The target is a cystatin domain-containing protein from the IRL clade.

Target sequence: MESNDEEKAYAEYRERSRNLSRFDAIEPPPYMCGGISPLHITNEVRRNLTPLCELALDKYNTEQGTNFVFVDILKSTHQGVAGTNYFMTFRAKSPNCPLVTFQAYVWVKLPCYGGQPVVQSCAIKPT

Starting minibinder sequence: SGIAKEHRDQLDEAIDAVNRALAEGKPAEETYEHIKALIAVLQVIFDEVSEEEMEQLIAQLERAVREFGRQHPRMREKAERQFRHFQAFRRAFQ

Here is the predicted structure of the unmutated complex.
């Protein structure tokens, strides 16, 4: 039987999260399946996420006719689903332009379904 | 209302993973992880689907949890607890 404490924790989390995007999600209750949680950018995480940012940026460049090049990752959140969703905030540069901040959503599928990541969205972060 | 395109594939793969794991008699831990992944996707799409569509998906999840408990009696309560956590989420996010 679910406790009222769990429902209260979900309700409190919902309230604290109501104006946050998935790119800025806060830590969910520990028993929540599929919560979006912060992913600390260690050297290992940076190595693993850089190719995903570059894949997303390549899609953006192709669709928009631009030539942005990845610079660095600023933050990420992640979500355990059928695989992993990554919500990444990173900087990129086009020749003769200042650095631009991007937000990208990439789904990394379960290994048993092929490890080809799916770029769900990539866009310049609104100011 | 309808499921966003970016989430339709995630839902289909989560459902397929659970169904295949149960049909093929995959190990309990692997199947349990797929059940949790399906629950996770249902939480992702919660606001994108009608109450009727969500009830149909929950009925699928409940059947999967029941069959999992039949195949893996030692993990039955663990999976049933995850289903109850999802119901608590659902009540809190209405």
């Amino acid at each position: 039987m679910e406790s009222n404490d769990e429902e209260k924790a979900y309700a409190e989390y919902r309230e604290r999260s109501r104006n946050l995007s998935r790119f800025d999600a806060i830590e969910p209750p520990p028993y929540m399946c599929g919560g979006i949680s912060p992913l600390h950018i260690t050297n290992e995480v940076r190595r693993n996420l850089t190719p995903l940012c570059e894949l997303a940026l390549d899609k953006y460049n192709t669709e928009q006719g631009t030539n942005f090049v990845f610079v660095d990752i600023l933050k990420s959140t992640h979500q355990g689903v059928a695989g992993t969703n990554y919500f990444m905030t990173f900087r990129a540069k086009s020749p003769n332009c200042p650095l631009v901040t991007f937000q990208a959503y990439v789904w990394v599928k379960l290994p048993c379904y092929g490890g080809q990541p799916v770029v769900q969205s990539c866009a310049i972060k609104p100011t | 209302s309808g499921i966003a395109k970016e989430h339709r594939d995630q839902l289909d793969e989560a459902i397929d993973a659970v169904n295949r794991a149960l049909a093929e008699g995959k190990p309990a831990e692997e199947t349990y992880e797929h059940i949790k992944a399906l629950i996770a996707v249902l939480q992702v799409i919660f606001d994108e689907v009608s109450e009727e569509e969500m009830e149909q998906l929950i009925a699928q999840l409940e059947r999967a949890v029941r069959e999992f408990g039949r195949q893996h009696p030692r993990m039955r309560e663990k999976a049933e607890r995850q289903f109850r956590h999802f119901q608590a989420f659902r009540r809190a996010f209405q």

All structures and changes in binding described here are computed predictions, not measurements.

The first candidate makes the substitutions Glu13Trp/Ala92Arg/Phe93Met in the binder, and the modelled interaction gets much weaker. In the starting design, Glu13 on helix 1 lies against the target's Trp107 and Tyr113 and forms a salt bridge with its Lys109. On helix 4, Ala92 and Phe93 both touch the target's Tyr10 and hydrogen-bond through their backbones to its Arg14. The altered binder cannot be placed reliably on the target, so there are no new contacts to compare, and none of the three substitutions can be singled out. The starting design remains the current lead.

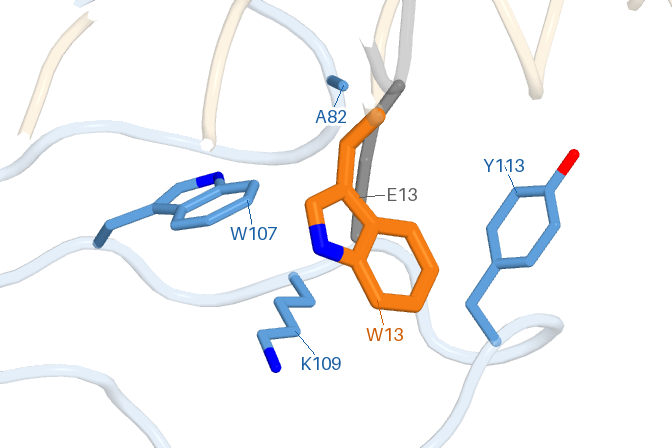
Glu13Trp beside the target's Trp107, Lys109 and Tyr113, with the old side chain in gray, the new one in orange and target residues in blue. In every panel, a dashed line is a polar contact in that particular model; a bond that most other predictions lack is treated as absent in the text.

Next comes Gln43Glu, on the binder's helix 2, which makes the modelled interaction much stronger. The glutamine only grazes the target loop running from Met32 to Gly34. The glutamate settles against Met32 and Cys33 and hydrogen-bonds to the backbone of Cys33 and Gly34. The two side chains are nearly the same size, but a carboxylate has two oxygens that accept hydrogen bonds, which probably suits the exposed NH groups of this loop. Contacts shift elsewhere too, including a new hydrogen bond from binder Gln82 to the backbone of target Tyr31. This candidate becomes the current lead.

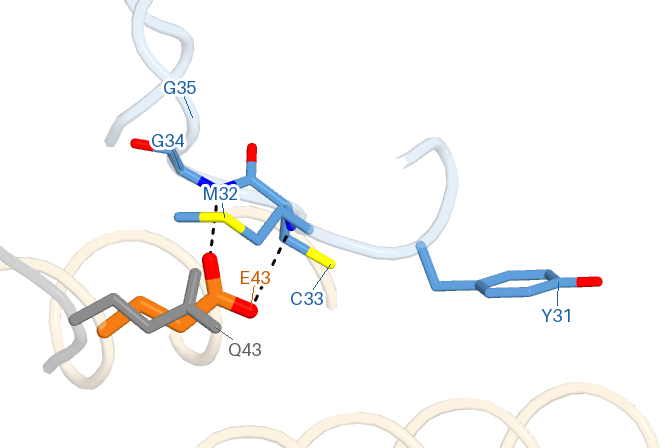
Gln43Glu and the target loop from Tyr31 to Gly35.

With His85Asn, on helix 4, the modelled interaction weakens. The histidine touches the target's Glu6 and Tyr31 and hydrogen-bonds to that glutamate, whereas the asparagine keeps only Tyr31. Nearby, binder Gln82 also loses its contacts with the target's Tyr31 and Cys33. Asparagine may be too small to span the gap between the target's helix and loop as the imidazole ring does. His85 stays.

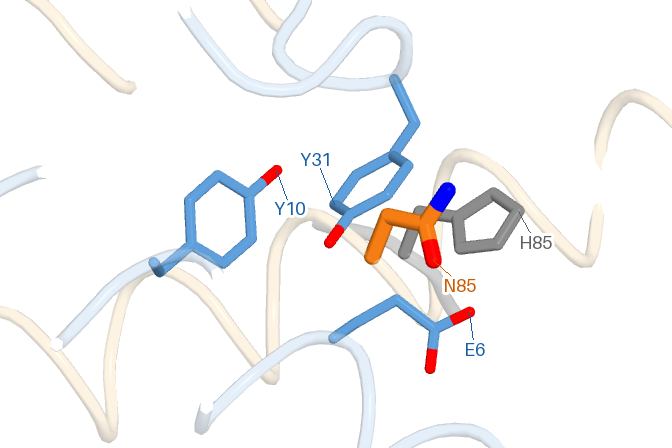
His85Asn with the target's Glu6, Tyr10 and Tyr31.

Ala14Asp, on helix 1, leaves the modelled interaction far weaker. The alanine just brushes the target's Ala82, while the aspartate presses against it and hydrogen-bonds to its backbone. The contacts alone would suggest a gain. A plausible explanation for the loss is that a larger, charged group must shed water to fit beside the target's nonpolar Val81 and Ala82, at a cost the new bond cannot repay. The current lead keeps Ala14.

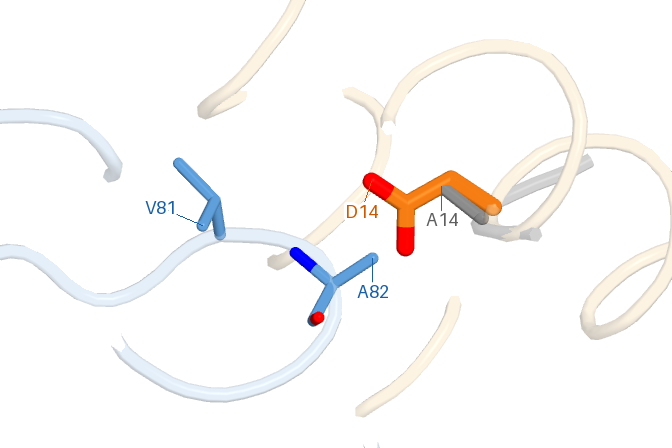
Ala14Asp next to the target's Val81 and Ala82.

The following candidate combines Glu13Phe/Ala14Ile/Ala40Ile across helices 1 and 2, and the modelled interaction weakens sharply. Binder Phe13 lies against the target's Trp107 and Tyr113 but has no salt bridge to Lys109, and Ile14 makes fuller contact with target Ala82. Where binder Ala40 touches only the target's Cys33, Ile40 also reaches Gly34, Gly80 and Val81. Meanwhile, binder Glu43 loses its contact with target Met32 and its bond to the Cys33 backbone, and binder Lys36 no longer meets Cys33. The added bulk may be disturbing the hold on that loop, though the substitutions cannot be judged separately. None is kept.

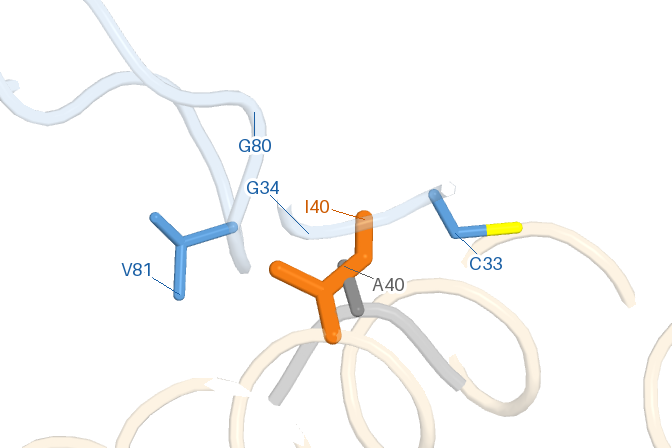
Ala40Ile among the target's Cys33, Gly34, Gly80 and Val81.

Asp9Tyr/Glu13Phe/Ala92Ile gives a weaker modelled interaction than the current lead. On helix 1, Tyr9 rests on the target's Trp107 just as the aspartate does, while Phe13 trades the target's Trp107 and Lys109 for Ala82, Leu110 and Tyr113. On helix 4, Ile92 keeps the alanine's contacts and adds target Ala11 and a backbone hydrogen bond to target Arg14. Its neighbours lose ground, however: binder Arg91 gives up its bond to target Ser3, and binder Phe93 its bond to Arg14. The larger side chains seem to rearrange the contacts more than add to them, and all three are set aside.

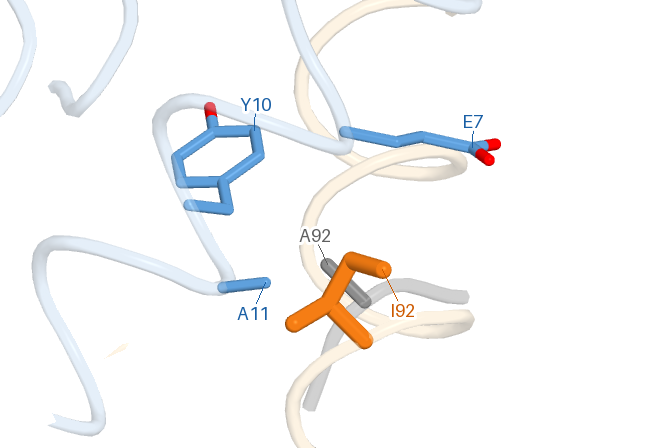
Ala92Ile alongside the target's Glu7, Tyr10 and Ala11.

When the binder carries Ala14Arg/Ile39Leu/Ala88Arg, the modelled interaction becomes much weaker. The arginine at position 14 meets the target's Ala82 and hydrogen-bonds to the backbone of its Val81. Leu39, on helix 2, touches target Cys33 as the isoleucine does. On helix 4, Arg88 turns a simple contact with target Glu6 into a salt bridge and also reaches Ser3 and Glu7. Against these gains, binder Glu13 loses its salt bridge and binder Arg91 its bond to Ser3. Crowding at position 14 is one suspect, since aspartate and isoleucine there also accompany large losses, but this combination does not isolate it. The current lead is unchanged.

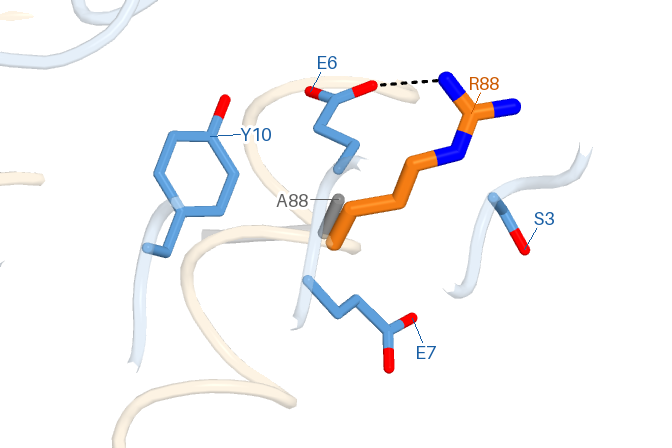
Ala88Arg with the target's Ser3, Glu6, Glu7 and Tyr10.

Another candidate carries Gln10Arg/Phe89Leu/Arg91Lys, and its modelled interaction is weaker. On helix 1, Arg10 preserves the glutamine's contacts with the target's Asn85 and Trp107 and adds a hydrogen bond to Tyr105. On helix 4, Leu89 still touches the target's Tyr10 and Met32 and picks up Tyr31. Binder Lys91 retains the salt bridge to target Glu7 but not the bond to Ser3, and binder Phe93 slips off target Tyr10. Poorer aromatic packing around that tyrosine could contribute, although the contacts give no clear answer. These substitutions are dropped.

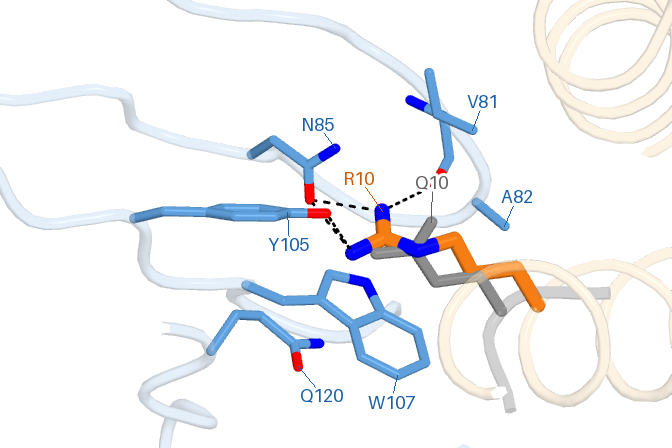
Gln10Arg near the target's Asn85, Tyr105 and Trp107.

Glu43Lys reverses a charge on helix 2, and the modelled interaction is far weaker for it. No dependable bound arrangement emerges, so the lysine's contacts are unknown. Its amine donates hydrogen bonds, and presumably cannot replace the glutamate as an acceptor for the backbone of the target's Cys33 and Gly34. Glu43 stays.

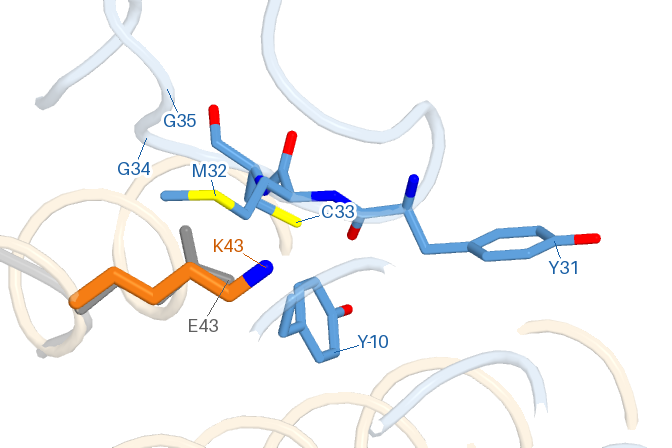
Glu43Lys, superimposed on the earlier design's bound position, with the target's Tyr10 and the loop from Tyr31 to Gly35.

Shortening a side chain on the binder's helix 1 with Glu6Asp strengthens the modelled interaction. The glutamate leans on the target's strand residues Tyr105 and Gln120, while the aspartate both touches Tyr105 and hydrogen-bonds to it. Removing one methylene preserves the charge and likely puts a less flexible carboxylate at a good distance from the tyrosine hydroxyl. The current lead now carries Glu6Asp/Gln43Glu.

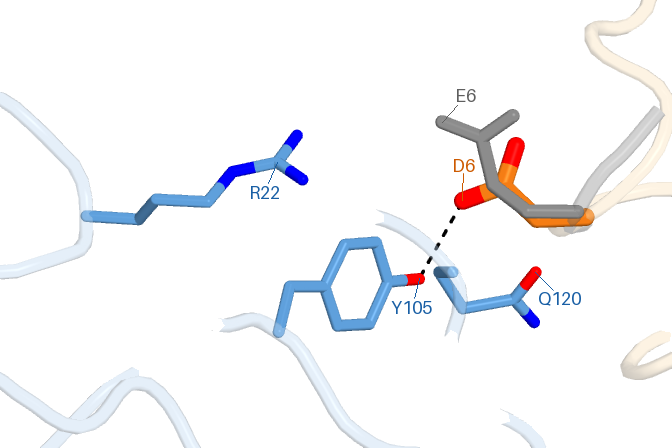
Glu6Asp with the target's Arg22, Tyr105 and Gln120.

After Glu55Gln, on helix 3, the modelled interaction is essentially unchanged. Neither side chain makes lasting contact with the target, which probably explains why removing the charge matters so little. The substitution is not carried forward.

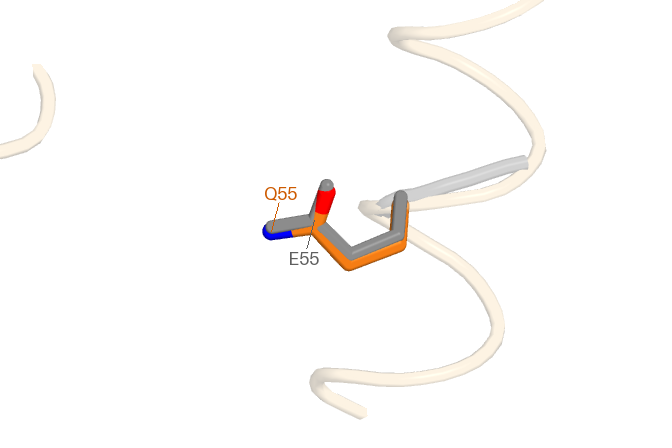
Glu55Gln, with no target residue close enough to be drawn.

Phe93His, on helix 4, leaves the modelled interaction about where it was. The phenylalanine touches the target's Tyr10 and Arg14 and makes a backbone hydrogen bond to the arginine, while the histidine simply rests against Arg14. Those lost contacts appear to be dispensable here, so close to the end of the binder chain. The current lead retains Phe93.

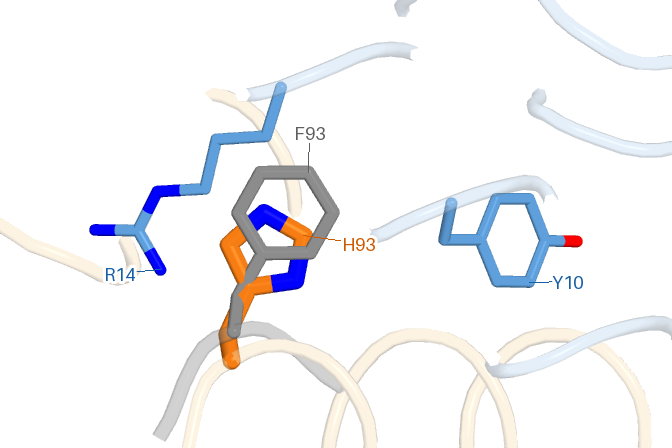
Phe93His beside the target's Tyr10 and Arg14.

With Glu43Ile on helix 2, the modelled interaction gets much weaker. Isoleucine still touches the target's Met32, but its hydrocarbon side chain cannot hydrogen-bond to the backbone of Cys33 or Gly34. Among other shifts, the bonds from binder Gln82 to target Tyr31 and from binder Asp6 to target Tyr105 disappear. Glutamine, lysine and isoleucine all fall far short of glutamate, which suggests that this loop favors the carboxylate itself and that filling the space is not enough. Glu43 is kept.

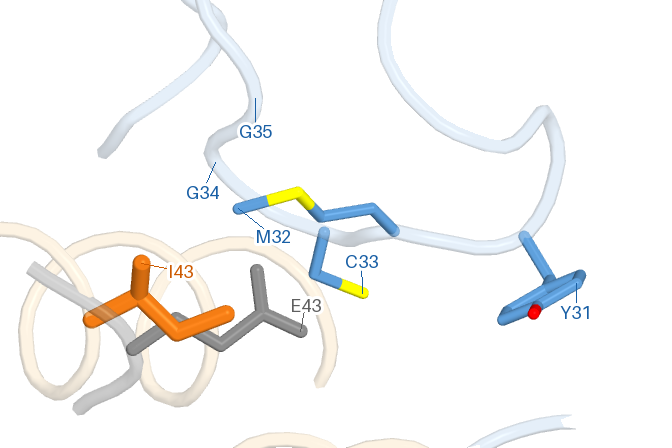
Glu43Ile and the target's Tyr31, Met32, Cys33, Gly34 and Gly35.

The next candidate introduces Glu13Asp/Ala37Ser/Phe46Leu, and the modelled interaction grows stronger. Binder Asp13 stays against the target's Trp107 and Tyr113, loses the salt bridge to Lys109, and gains a backbone hydrogen bond to Tyr113. On helix 2, Ala37 only skims the target's Val81 and Ala82, whereas serine adds a small hydroxyl group and hydrogen-bonds to the Val81 backbone. Position 46, on the same helix, has no persistent target contact before or after. Either new bond could contribute, and the credit cannot be divided, but the salt bridge is evidently not essential in this setting. All three substitutions join the current lead.

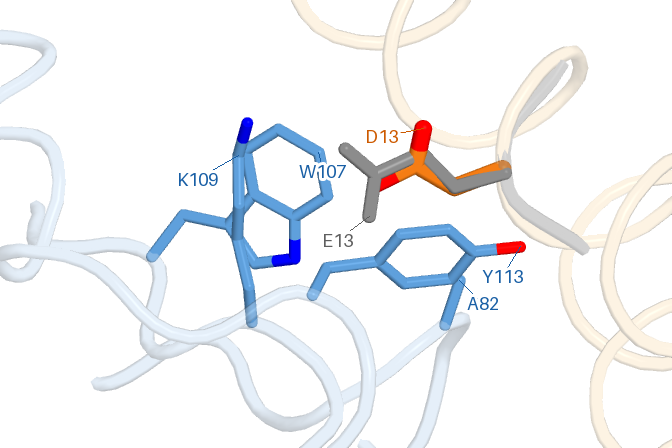
Glu13Asp with the target's Ala82, Trp107, Lys109 and Tyr113.

Arg84Glu flips a charge on helix 4, and the modelled interaction holds steady. Neither the current lead's arginine nor the glutamate consistently touches the target, so this position seems too peripheral for its charge to count. Arg84 remains.

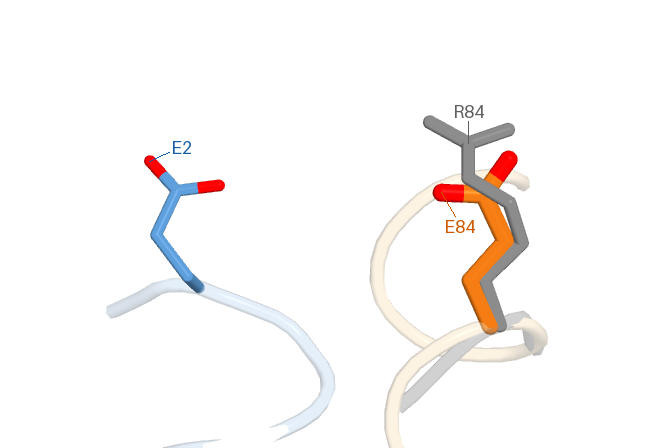
Arg84Glu and the target's Glu2.

Asp16Met, on helix 1, makes no appreciable difference to the modelled interaction. The aspartate both touches and hydrogen-bonds to the target's Tyr113, and the methionine keeps the contact without the bond. Nonpolar contact with the ring may compensate, or the bond may be worth little in competition with water. The current lead keeps Asp16.

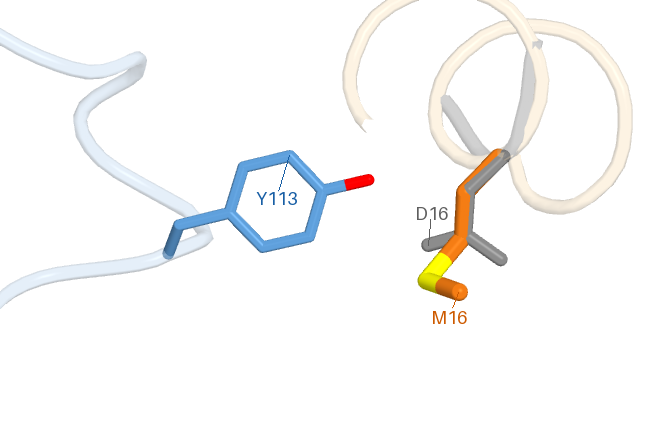
Asp16Met next to the target's Tyr113.

The best design overall carries Glu6Asp/Glu13Asp/Ala37Ser/Gln43Glu/Phe46Leu, and its modelled interaction is much stronger than that of the starting design, with a confidently predicted interface.

Final sequence: SGIAKDHRDQLDDAIDAVNRALAEGKPAEETYEHIKSLIAVLEVILDEVSEEEMEQLIAQLERAVREFGRQHPRMREKAERQFRHFQAFRRAFQ

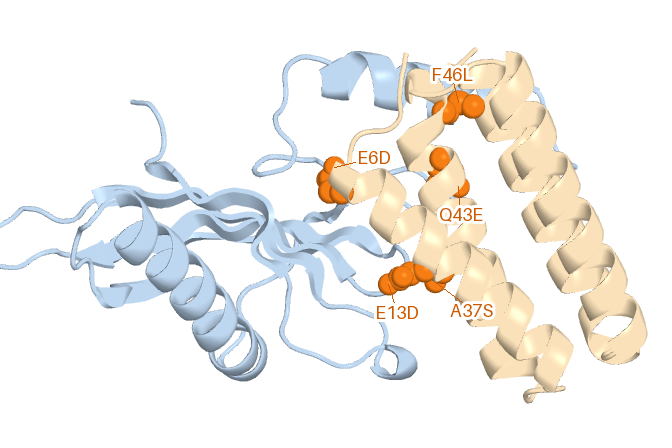
The whole final complex, with the target in pale blue, the binder in pale orange and the side chains that differ from the start as orange spheres.

What the predictions favor most clearly is a glutamate at binder position 43, where it hydrogen-bonds to the backbone of the target's Cys33 and Gly34. The neutral amide, positive charge and hydrophobic side chain tried there all fare far worse. Around it, the binder's Lys36, Ile39, Ala40 and Gln82 gather on Cys33.

Along helix 1, the predictions favor polar side chains with the appropriate reach: Asp6 for the target's Tyr105, Gln10 for its Asn85 and Tyr105, and Asp9 and Asp13 against its Trp107. Binder Asp13 also meets target Tyr113, and Ser37 on helix 2 bonds to the backbone of target Val81, though these two are supported only as a set with Leu46. Binder position 14 appears best left as alanine. On helix 4, the favored design keeps His85 spanning the target's Glu6 and Tyr31, Phe89 against its Tyr10 and Met32, and Arg91 paired with its Glu7, although only the histidine is tested on its own. Binder positions 16, 55, 84 and 93 each tolerate the one replacement tried.

The predictions argue against removing the carboxylate at 43, shrinking His85 to asparagine, or putting aspartate at 14. Other large residues at 14, aromatic rings at 13 and extra bulk at 40 also call for caution, though they appear only in combinations. Several weaker candidates gain contacts at the substituted position while losing them elsewhere, so a new side chain is best judged by what happens to the whole predicted interface.